Edits to an antibody Fv against a DUF2470 domain-containing protein

The target is a DUF2470 domain-containing protein from an Actinomycetota bacterium.

Target sequence: MTTTMHPPLDEAGRLAVVQRHRDDIAQIFATLGATLIGVLSDESTLRRVDLHGVEFVAEFPIERGLGNILTAEVALDQLLGFDTFIHELSVECEESRIARMDALPL

Starting Fv, with heavy chain (HC) and light chain (LC) each numbered sequentially: VH: EVQLVQSGAEVKEPGSSVKVSCKASGGTFSKYYISWVRQAPGQGLEWMGVILMTQSLTNYAQKFQGRVTITADESTTTVYMELSSLRSDDTALYYCAREKTPLKNFSGPSIIFDPWGQGTLVTVSS VL: AIRMTQSPSSLSASVGDRVTITCRASQSIDDYLNWYQQKPGKAPKVLIYGADELESGVPSRFSGSGSGTDFTLTISRLQPEDFATYYCQQAYLEPYSFGGGTKVEIK

Predicted structure:
Amino acid sequence: MTTTMHPPLDEAGRLAVVQRHRDDIAQIFATLGATLIGVLSDESTLRRVDLHGVEFVAEFPIERGLGNILTAEVALDQLLGFDTFIHELSVECEESRIARMDALPL
Amino acid sequence: EVQLVQSGAEVKEPGSSVKVSCKASGGTFSKYYISWVRQAPGQGLEWMGVILMTQSLTNYAQKFQGRVTITADESTTTVYMELSSLRSDDTALYYCAREKTPLKNFSGPSIIFDPWGQGTLVTVSS
Amino acid sequence: AIRMTQSPSSLSASVGDRVTITCRASQSIDDYLNWYQQKPGKAPKVLIYGADELESGVPSRFSGSGSGTDFTLTISRLQPEDFATYYCQQAYLEPYSFGGGTKVEIK
């Protein structure tokens, strides 16, 4: 019987995991033809209240379809061990401008 | 796990529009990519478009561009497909389906449709 | 759009037969090819993804192979529940597209 239980990561813990994997994260986005802008600041008004994870900000070549975004999110979840979300910037709107301003580079 | 339940069958006149709903429930909802696929009687499957529910980001097959509109209500986890300017050859069973990718090794996606809704028959009378 | 040509369009077979269905893409799709089974009145069900990976719960008598443009679904020993229509689907590029289907009928 194992006696070790790991507490769920908090925001700082999840960001530490992201920094540890930053080269692999960059490779996932590059392989899918995307430009990674950064991680959405925890103070951003765009933060999803229903997500206990990390939110990325990126531009995808959406003329190739939405499948690459889903692929990136699933790959990031598996790599990082927690839920991720990608704020996609290809559509110019107020949300995209805020996400770009609130992104913190890796 | 995830279930997709669609609105009931419809009979429409040519030139009108139809709006079909698809409510998602169960499972983990962080990645709701919902596609619409139709099947005319005795025919094969035809992909119409996809929506990313959380950002209302869409992509449509060229054949349906300008006639199809896919929208979402994240608060009810419901997606809607509206097809306008209906013609008799739009008579079909319309499915919604969730996209997922069972990654092979972080780099080998194959977007599969699983699960599917039960289908909504749309009949366009002449 | 990527065209998927599936053959044969129909076939008749007996229980225990080995069945082979082919699918050809109009351009290379690497291994981004899925196979679905559809029974009358039901939605399609995924059998194989990524050309050769068996979906969970799918019997091992189903197998897939191929890459690039040419793909094959094989049922090694046909069972009564396998009489259905089979579709390939490319997952390489939107718009996703399906083959025309292969109806497997009892002989």
């Amino acid at each position: 019987m194992t006696t070790t239980m790991h507490p769920p990561l908090d925001e700082a813990g999840r960001l530490a995991v992201v920094q540890r994997h930053r080269d692999d994260i960059a490779q996932i986005f590059a392989t899918l033809g995307a430009t990674l802008i950064g991680v959405l600041s925890d103070e951003s008004t765009l933060r999803r209240v229903d997500l206990h994870g990390v939110e990325f900000v990126a531009e995808f070549p959406i003329e190739r379809g939405l499948g690459n975004i889903l692929t990136a999110e699933v790959a990031l979840d598996q790599l990082l061990g927690f839920d991720t979300f990608i704020h996609e910037l290809s559509v110019e709107c107020e949300e995209s401008r805020i996400a770009r301003m609130d992104a913190l580079p890796l | 796990e995830v279930q997709l339940v669609q609105s009931g069958a419809e009979v429409k006149e040519p030139g009108s529009s139809v709006k079909v709903s698809c409510k998602a429930s169960g499972g983990t909802f962080s990645k709701y990519y919902i596609s619409w696929v139709r099947q005319a009687p005795g025919q094969g499957l035809e992909w119409m478009g996809v929506i990313l529910m959380t950002q209302s980001l869409t992509n449509y097959a060229q054949k349906f561009q300008g006639r199809v509109t896919i929208t979402a209500d994240e608060s009810t986890t419901t997606v809607y497909m509206e097809l306008s300017s209906l013609r008799s050859d739009d008579t079909a069973l319309y499915y919604c389906a969730r996209e997922k990718t069972p990654l092979k090794n972080f780099s080998g996606p194959s977007i599969i449709f699983d699960p599917w809704g039960q289908g909504t028959l749309v009949t366009v009378s002449s | 759009a990527i065209r998927m040509t599936q053959s044969p369009s129909s076939l008749s077979a007996s229980v225990g037969d080995r069945v082979t269905i082919t699918c050809r893409a109009s351009q290379s799709i690497d291994d981004y090819l899925n196979w679905y089974q559809q029974k009358p009145g039901k939605a399609p069900k995924v059998l194989i993804y990524g050309a050769d990976e068996l979906e969970s719960g799918v019997p091992s008598r189903f197998s897939g192979s191929g890459s690039g443009t040419d793909f094959t679904l094989t049922i090694s020993r046909l069972q009564p529940e396998d009489f259905a229509t089979y579709y390939c689907q490319q997952a390489y590029l939107e718009p996703y597209s399906f083959g025309g289907g292969t109806k497997v009928e009892i002989k």

All structures and binding outcomes described here are computed predictions, and none comes from an experiment.

Step 1. The first edit is Q to Y at HC position 55, in CDR-H2. In the starting design, which serves as the reference, the glutamine rests against target F85 and hydrogen bonds to the backbone of target I86 and E88. The predicted change in binding is a large decrease, and the edit is dropped. The tyrosine contacts target F85, H87 and E95 and hydrogen bonds to H87, but makes neither backbone bond. In this setting, those bonds appear to be worth more than the added aromatic surface.

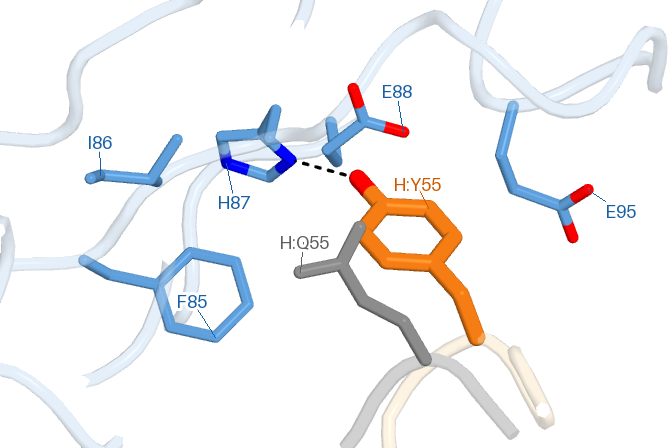
Q to Y at HC position 55, with the old side chain in gray, the new one in orange, and target F85, I86, H87, E88 and E95 in blue. In every panel, a dashed line is a polar contact in that particular model; some don't hold up in repeat predictions, and the text doesn't count them.

Step 2. The edit is T to K at HC position 54, a CDR-H2 residue lying against target R48 and F85. When it comes to this lysine, predicted binding gets worse, so the threonine stays. The lysine keeps both contacts and forms a salt bridge with target D50, but it also brings a positive charge close to target R48. That repulsion may outweigh the new bridge.

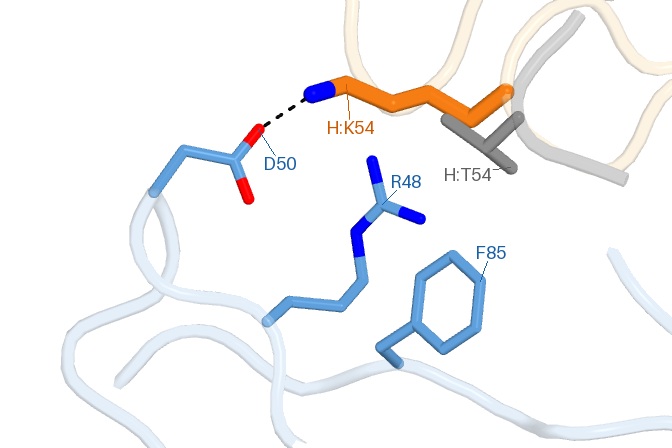
T to K at HC position 54, with target R48, D50 and F85.

Step 3. In CDR-H3, L to Y at HC position 103 replaces a leucine that sits on target V74 and A75. The variant shows a loss of predicted affinity and is set aside. The tyrosine meets target Q78 instead of the two nonpolar residues, which suggests that this small hydrophobic patch suits a compact aliphatic group better than a long ring with a polar tip.

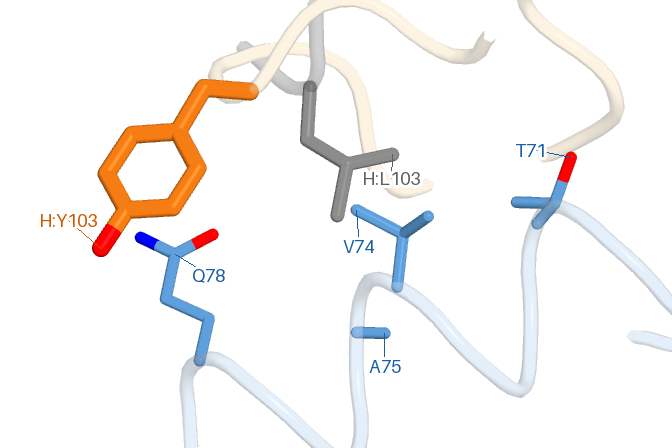
L to Y at HC position 103, with target T71, V74, A75 and Q78.

Step 4. The edit is Y to R at HC position 33, in CDR-H1. The tyrosine contacts target L66, I69 and L70, and hydrogen bonds to target E73 and the L70 backbone. Predicted affinity for the variant stays about the same, and the reference is unchanged. Arginine still reaches target I69 and L70 and forms a salt bridge with E73, so its long stem and charged tip plausibly stand in for the ring and hydroxyl. Elsewhere, HC residues 28 to 30 gain contacts around target R48 and D50, while HC V50 and Q55 lose some of theirs.

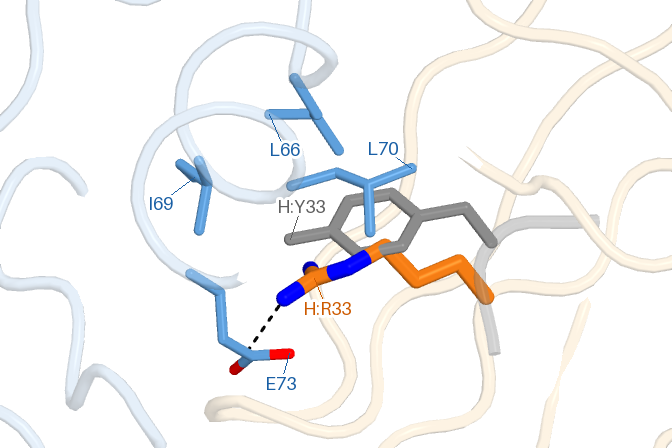
Y to R at HC position 33, with target L66, I69, L70 and E73.

Step 5. Y to D at HC position 33 removes the same tyrosine from its place against target L66, I69, L70 and E73. The computed effect on binding is a large decrease, and the tyrosine is retained. Aspartate touches only target L70, and HC V50 and L57 both lose contact with target L66. Unlike tyrosine or arginine, it is probably too short to cover the hydrophobic surface, and its charge is a poor match for target E73.

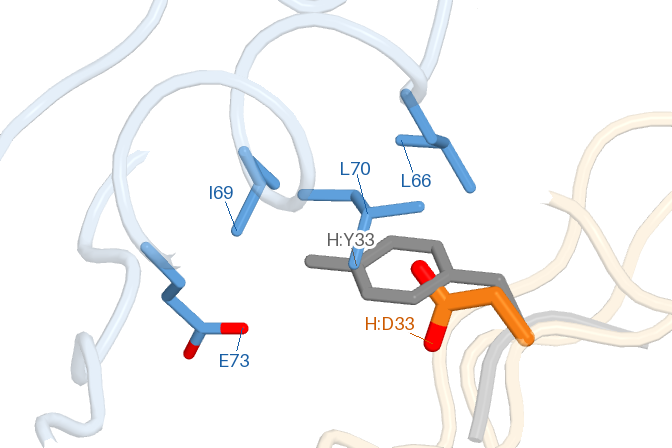
Y to D at HC position 33, with target L66, I69, L70 and E73.

Step 6. The edit is L to E at HC position 103, again replacing the leucine on target V74 and A75. With glutamate here, modelled binding gets much worse, and the leucine stays. The new side chain finds no consistent partner on the target. A carboxylate is costly to remove from water and gains little from a nonpolar surface, so this result, like that for tyrosine, points to a need for aliphatic packing.

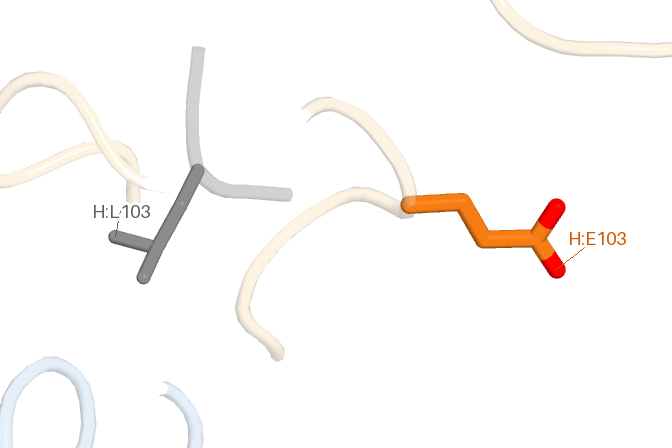
L to E at HC position 103, with the old binder laid onto the new pose and no target residue near enough to be drawn.

Step 7. In CDR-H2, L to K at HC position 52 replaces a leucine that only grazes target L66. The variant shows a gain in predicted affinity and becomes the reference. The lysine forms a salt bridge with target E73, lies against F85 and hydrogen bonds to the I86 backbone. HC Q55 gives up its own bond to that backbone, and HC Y33 loses its bond to the backbone of target L70. The likely benefit is that a nearly idle position now supplies an amine to both an acid and a backbone carbonyl.

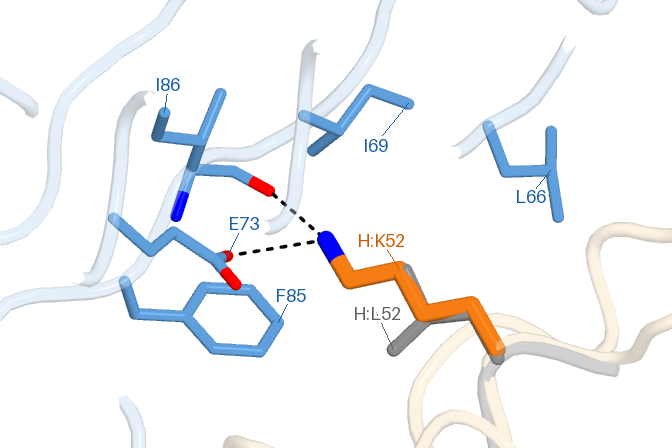
L to K at HC position 52, with target L66, I69, E73, F85 and I86.

Step 8. The edit is N to W at HC position 59, where the CDR-H2 asparagine contacts target L66. Predicted affinity is essentially unchanged, and the edit is not kept. The tryptophan spreads over target R64, G65 and L66 and hydrogen bonds to the backbone of I62 and E63. However, HC Y33, HC I111 and LC L93 lose their respective contacts with target L66, G67 and R64. The large ring seems to redistribute contact along this loop without a net benefit.

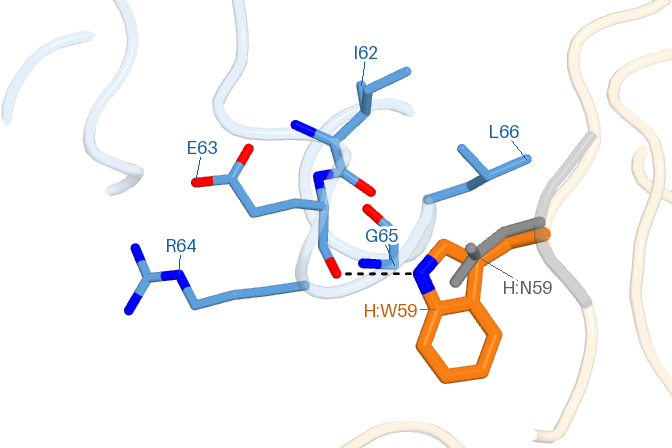
N to W at HC position 59, with target I62, E63, R64, G65 and L66.

Step 9. In CDR-L3, E to D at LC position 94 shortens a residue that lies against target G65 and hydrogen bonds to the backbone of L66 and G67. The predicted change in binding is negligible, and the glutamate remains. Aspartate keeps the contact with target G65 but makes neither bond, while HC P109 gains a contact with target T71. Those bonds may therefore contribute little, or their loss may be offset.

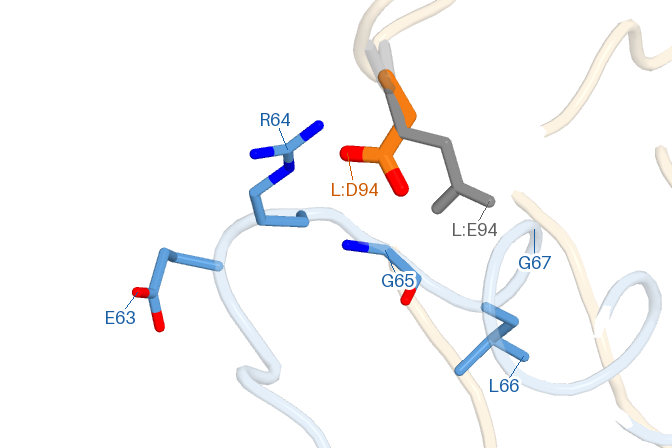
E to D at LC position 94, with target E63, R64, G65, L66 and G67.

Step 10. The edit is L to I at LC position 93, a CDR-L3 residue resting on target R64. For this isomer, predicted binding stays about where it was, and the reference stands. Isoleucine, which branches closer to the backbone, only brushes the arginine. Close packing at this spot appears to matter little.

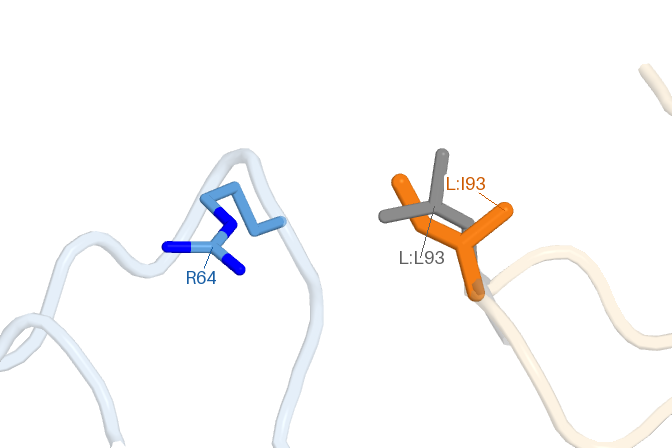
L to I at LC position 93, with target R64.

Step 11. L to V at HC position 57 alters a CDR-H2 residue that contacts target I62, L66 and E88. The variant shows a loss of computed affinity and is discarded. Of those three partners, valine retains only L66, although HC T101 picks up target T71. The extra carbon of leucine probably provides the reach needed to span this part of the surface.

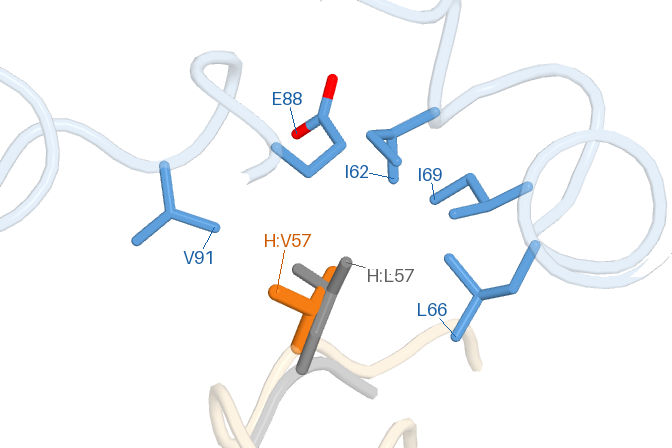
L to V at HC position 57, with target I62, L66, I69, E88 and V91.

Step 12. The edit is S to N at HC position 107, where the CDR-H3 serine makes only glancing contact with target T31. Predicted affinity stays roughly level, and the serine is kept. Asparagine is just as marginal a partner for that threonine, as might be expected when one small polar residue replaces another at the edge of an interface.

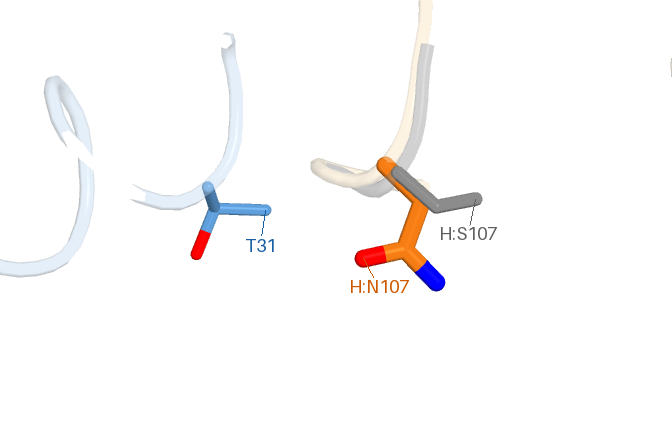
S to N at HC position 107, with target T31.

Step 13. The edit is Q to Y at HC position 55, where the glutamine in the current reference hydrogen bonds to the backbone of target E88. The predicted change in binding is an increase, and this variant becomes the reference. The tyrosine hydrogen bonds to target H87 and lies against H87, C93, E95 and S96. In CDR-H1, HC T28 and F29 gain contacts with target D50 and HC S30 bonds to target R48, while HC K31 and Y33 lose some packing. The same edit was strongly disfavored in step 1, and the two backgrounds differ only at HC position 52. A reasonable inference is that, with HC K52 now holding the backbone of target I86, the glutamine can be exchanged for a ring at much less cost.

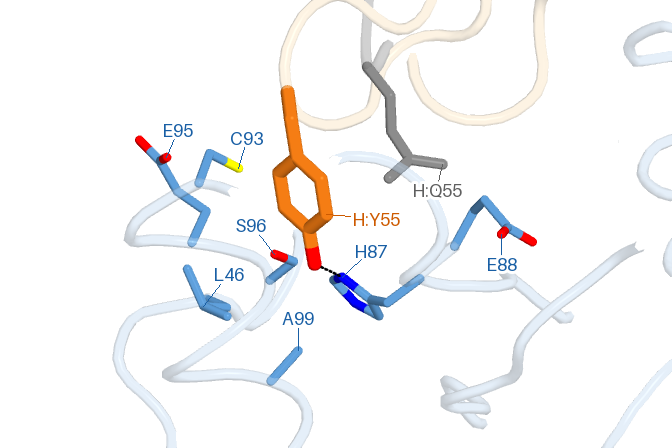
Q to Y at HC position 55, with target L46, H87, E88, C93, E95, S96 and A99.

Step 14. In CDR-H1, T to Y at HC position 28 replaces a threonine that sits against target D50. With this tyrosine, modelled binding gets worse, and the threonine stays. The ring only skims target D83. HC F29 loses its backbone bond to target D50 and HC S30 parts from target R48, although HC K31, Y33 and K52 regain some packing. The bulkier residue may keep this end of the loop from settling against the target.

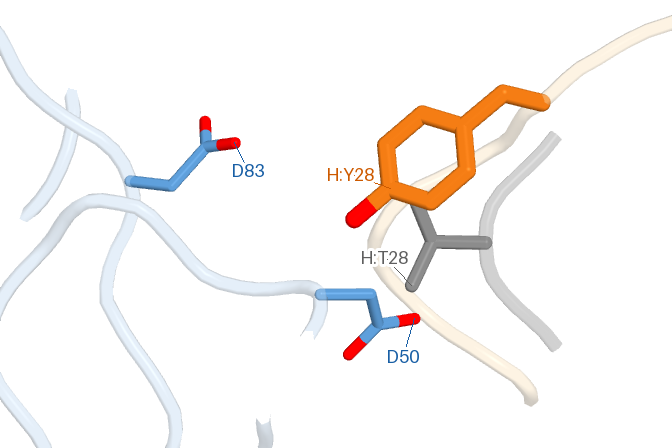
T to Y at HC position 28, with the old binder laid onto the new pose and target D50 and D83 drawn.

Step 15. The edit is Y to D at LC position 96, a CDR-L3 residue in faint contact with target G67. The variant shows a loss of predicted affinity and is not carried forward. Aspartate has no stable target contact, and HC residues 28 to 30 lose contacts with target R48 and D50 as HC K31 and Y33 recover some packing. The local contacts do not explain the result, though the ring might help support the neighboring loops.

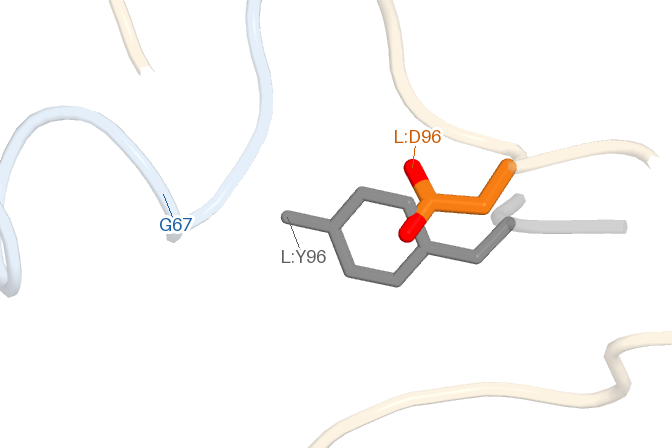
Y to D at LC position 96, with target G67.

Step 16. T to L at HC position 58 changes a CDR-H2 residue that scarcely reaches target L66. Predicted affinity for the variant goes down, and the reference is retained. Leucine engages that residue no better, and the contacts of HC residues 28 to 30 again give way to packing by HC K31, Y33 and K52. Nothing at the edited site accounts for the decline, so the effect is presumably indirect.

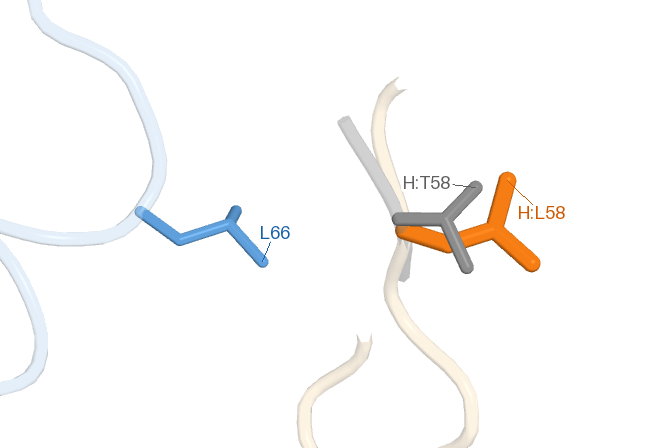
T to L at HC position 58, with target L66.

Step 17. The edit is L to Y at LC position 93, replacing the leucine beside target R64. The computed change in binding is a decrease, and the leucine is kept. Tyrosine still contacts the arginine, but HC residues 28 to 30 once more lose contacts while HC K31 and Y33 gain some. Since isoleucine was tolerated here in an earlier reference, the larger ring may be shifting the pose. The same rearrangement follows several unrelated edits, however, so this reading is tentative.

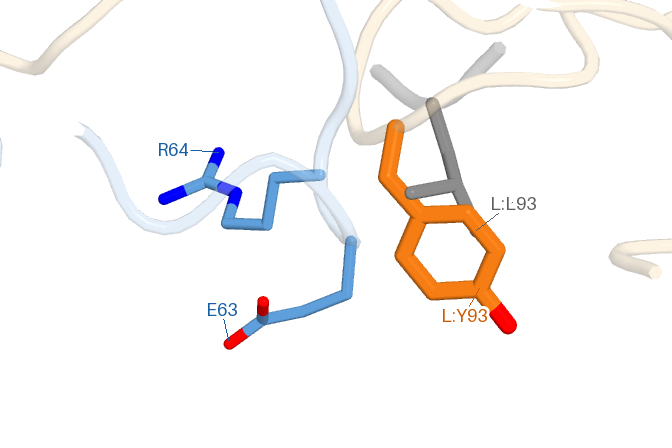
L to Y at LC position 93, with target E63 and R64.

The best design overall is the reference established in step 13, which combines L to K at HC position 52 with Q to Y at HC position 55. Its predicted binding is far better than that of the starting design, and its interface is modelled with confidence.

Final sequence: VH: EVQLVQSGAEVKEPGSSVKVSCKASGGTFSKYYISWVRQAPGQGLEWMGVIKMTYSLTNYAQKFQGRVTITADESTTTVYMELSSLRSDDTALYYCAREKTPLKNFSGPSIIFDPWGQGTLVTVSS VL: AIRMTQSPSSLSASVGDRVTITCRASQSIDDYLNWYQQKPGKAPKVLIYGADELESGVPSRFSGSGSGTDFTLTISRLQPEDFATYYCQQAYLEPYSFGGGTKVEIK

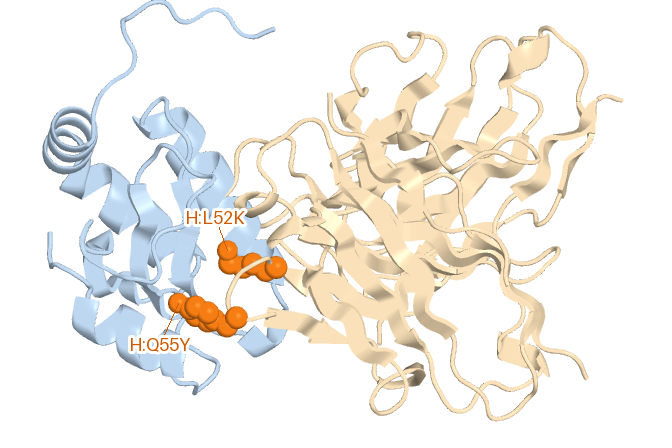
The whole final complex, with the target in pale blue, the binder in pale orange and the side chains that differ from the start as orange spheres.

The predictions favor an interface carried mainly by the HC, with positive charges and hydrogen bond donors gathered around target E73. HC K52 links that acid to the backbone of target I86, and HC K31 forms salt bridges with target E73 and D77. HC position 33 needs a side chain that both covers target I69 and L70 and bonds to E73, as tyrosine and arginine do. Tyrosine at HC position 55 reaches target H87 and its surroundings, but is favored only in the background containing HC K52. Leucine is preferred at HC position 57, against target L66 and E88, and at HC position 103, against target V74 and A75. A small residue at HC position 28 appears to let CDR-H1 approach target R48 and D50.

The predictions argue most strongly against acids at HC positions 33 and 103, and against removing the backbone bonds of HC Q55 while nothing else holds target I86. They also disfavor lysine at HC position 54 beside target R48, a shorter side chain at HC position 57, and tyrosine at HC positions 28 and 103 or LC position 93. Conservative edits at LC positions 93 and 94 and HC position 107 make little predicted difference, as does tryptophan at HC position 59. HC T58 and LC Y96 are favored over the replacements tried, even though they hardly meet the target.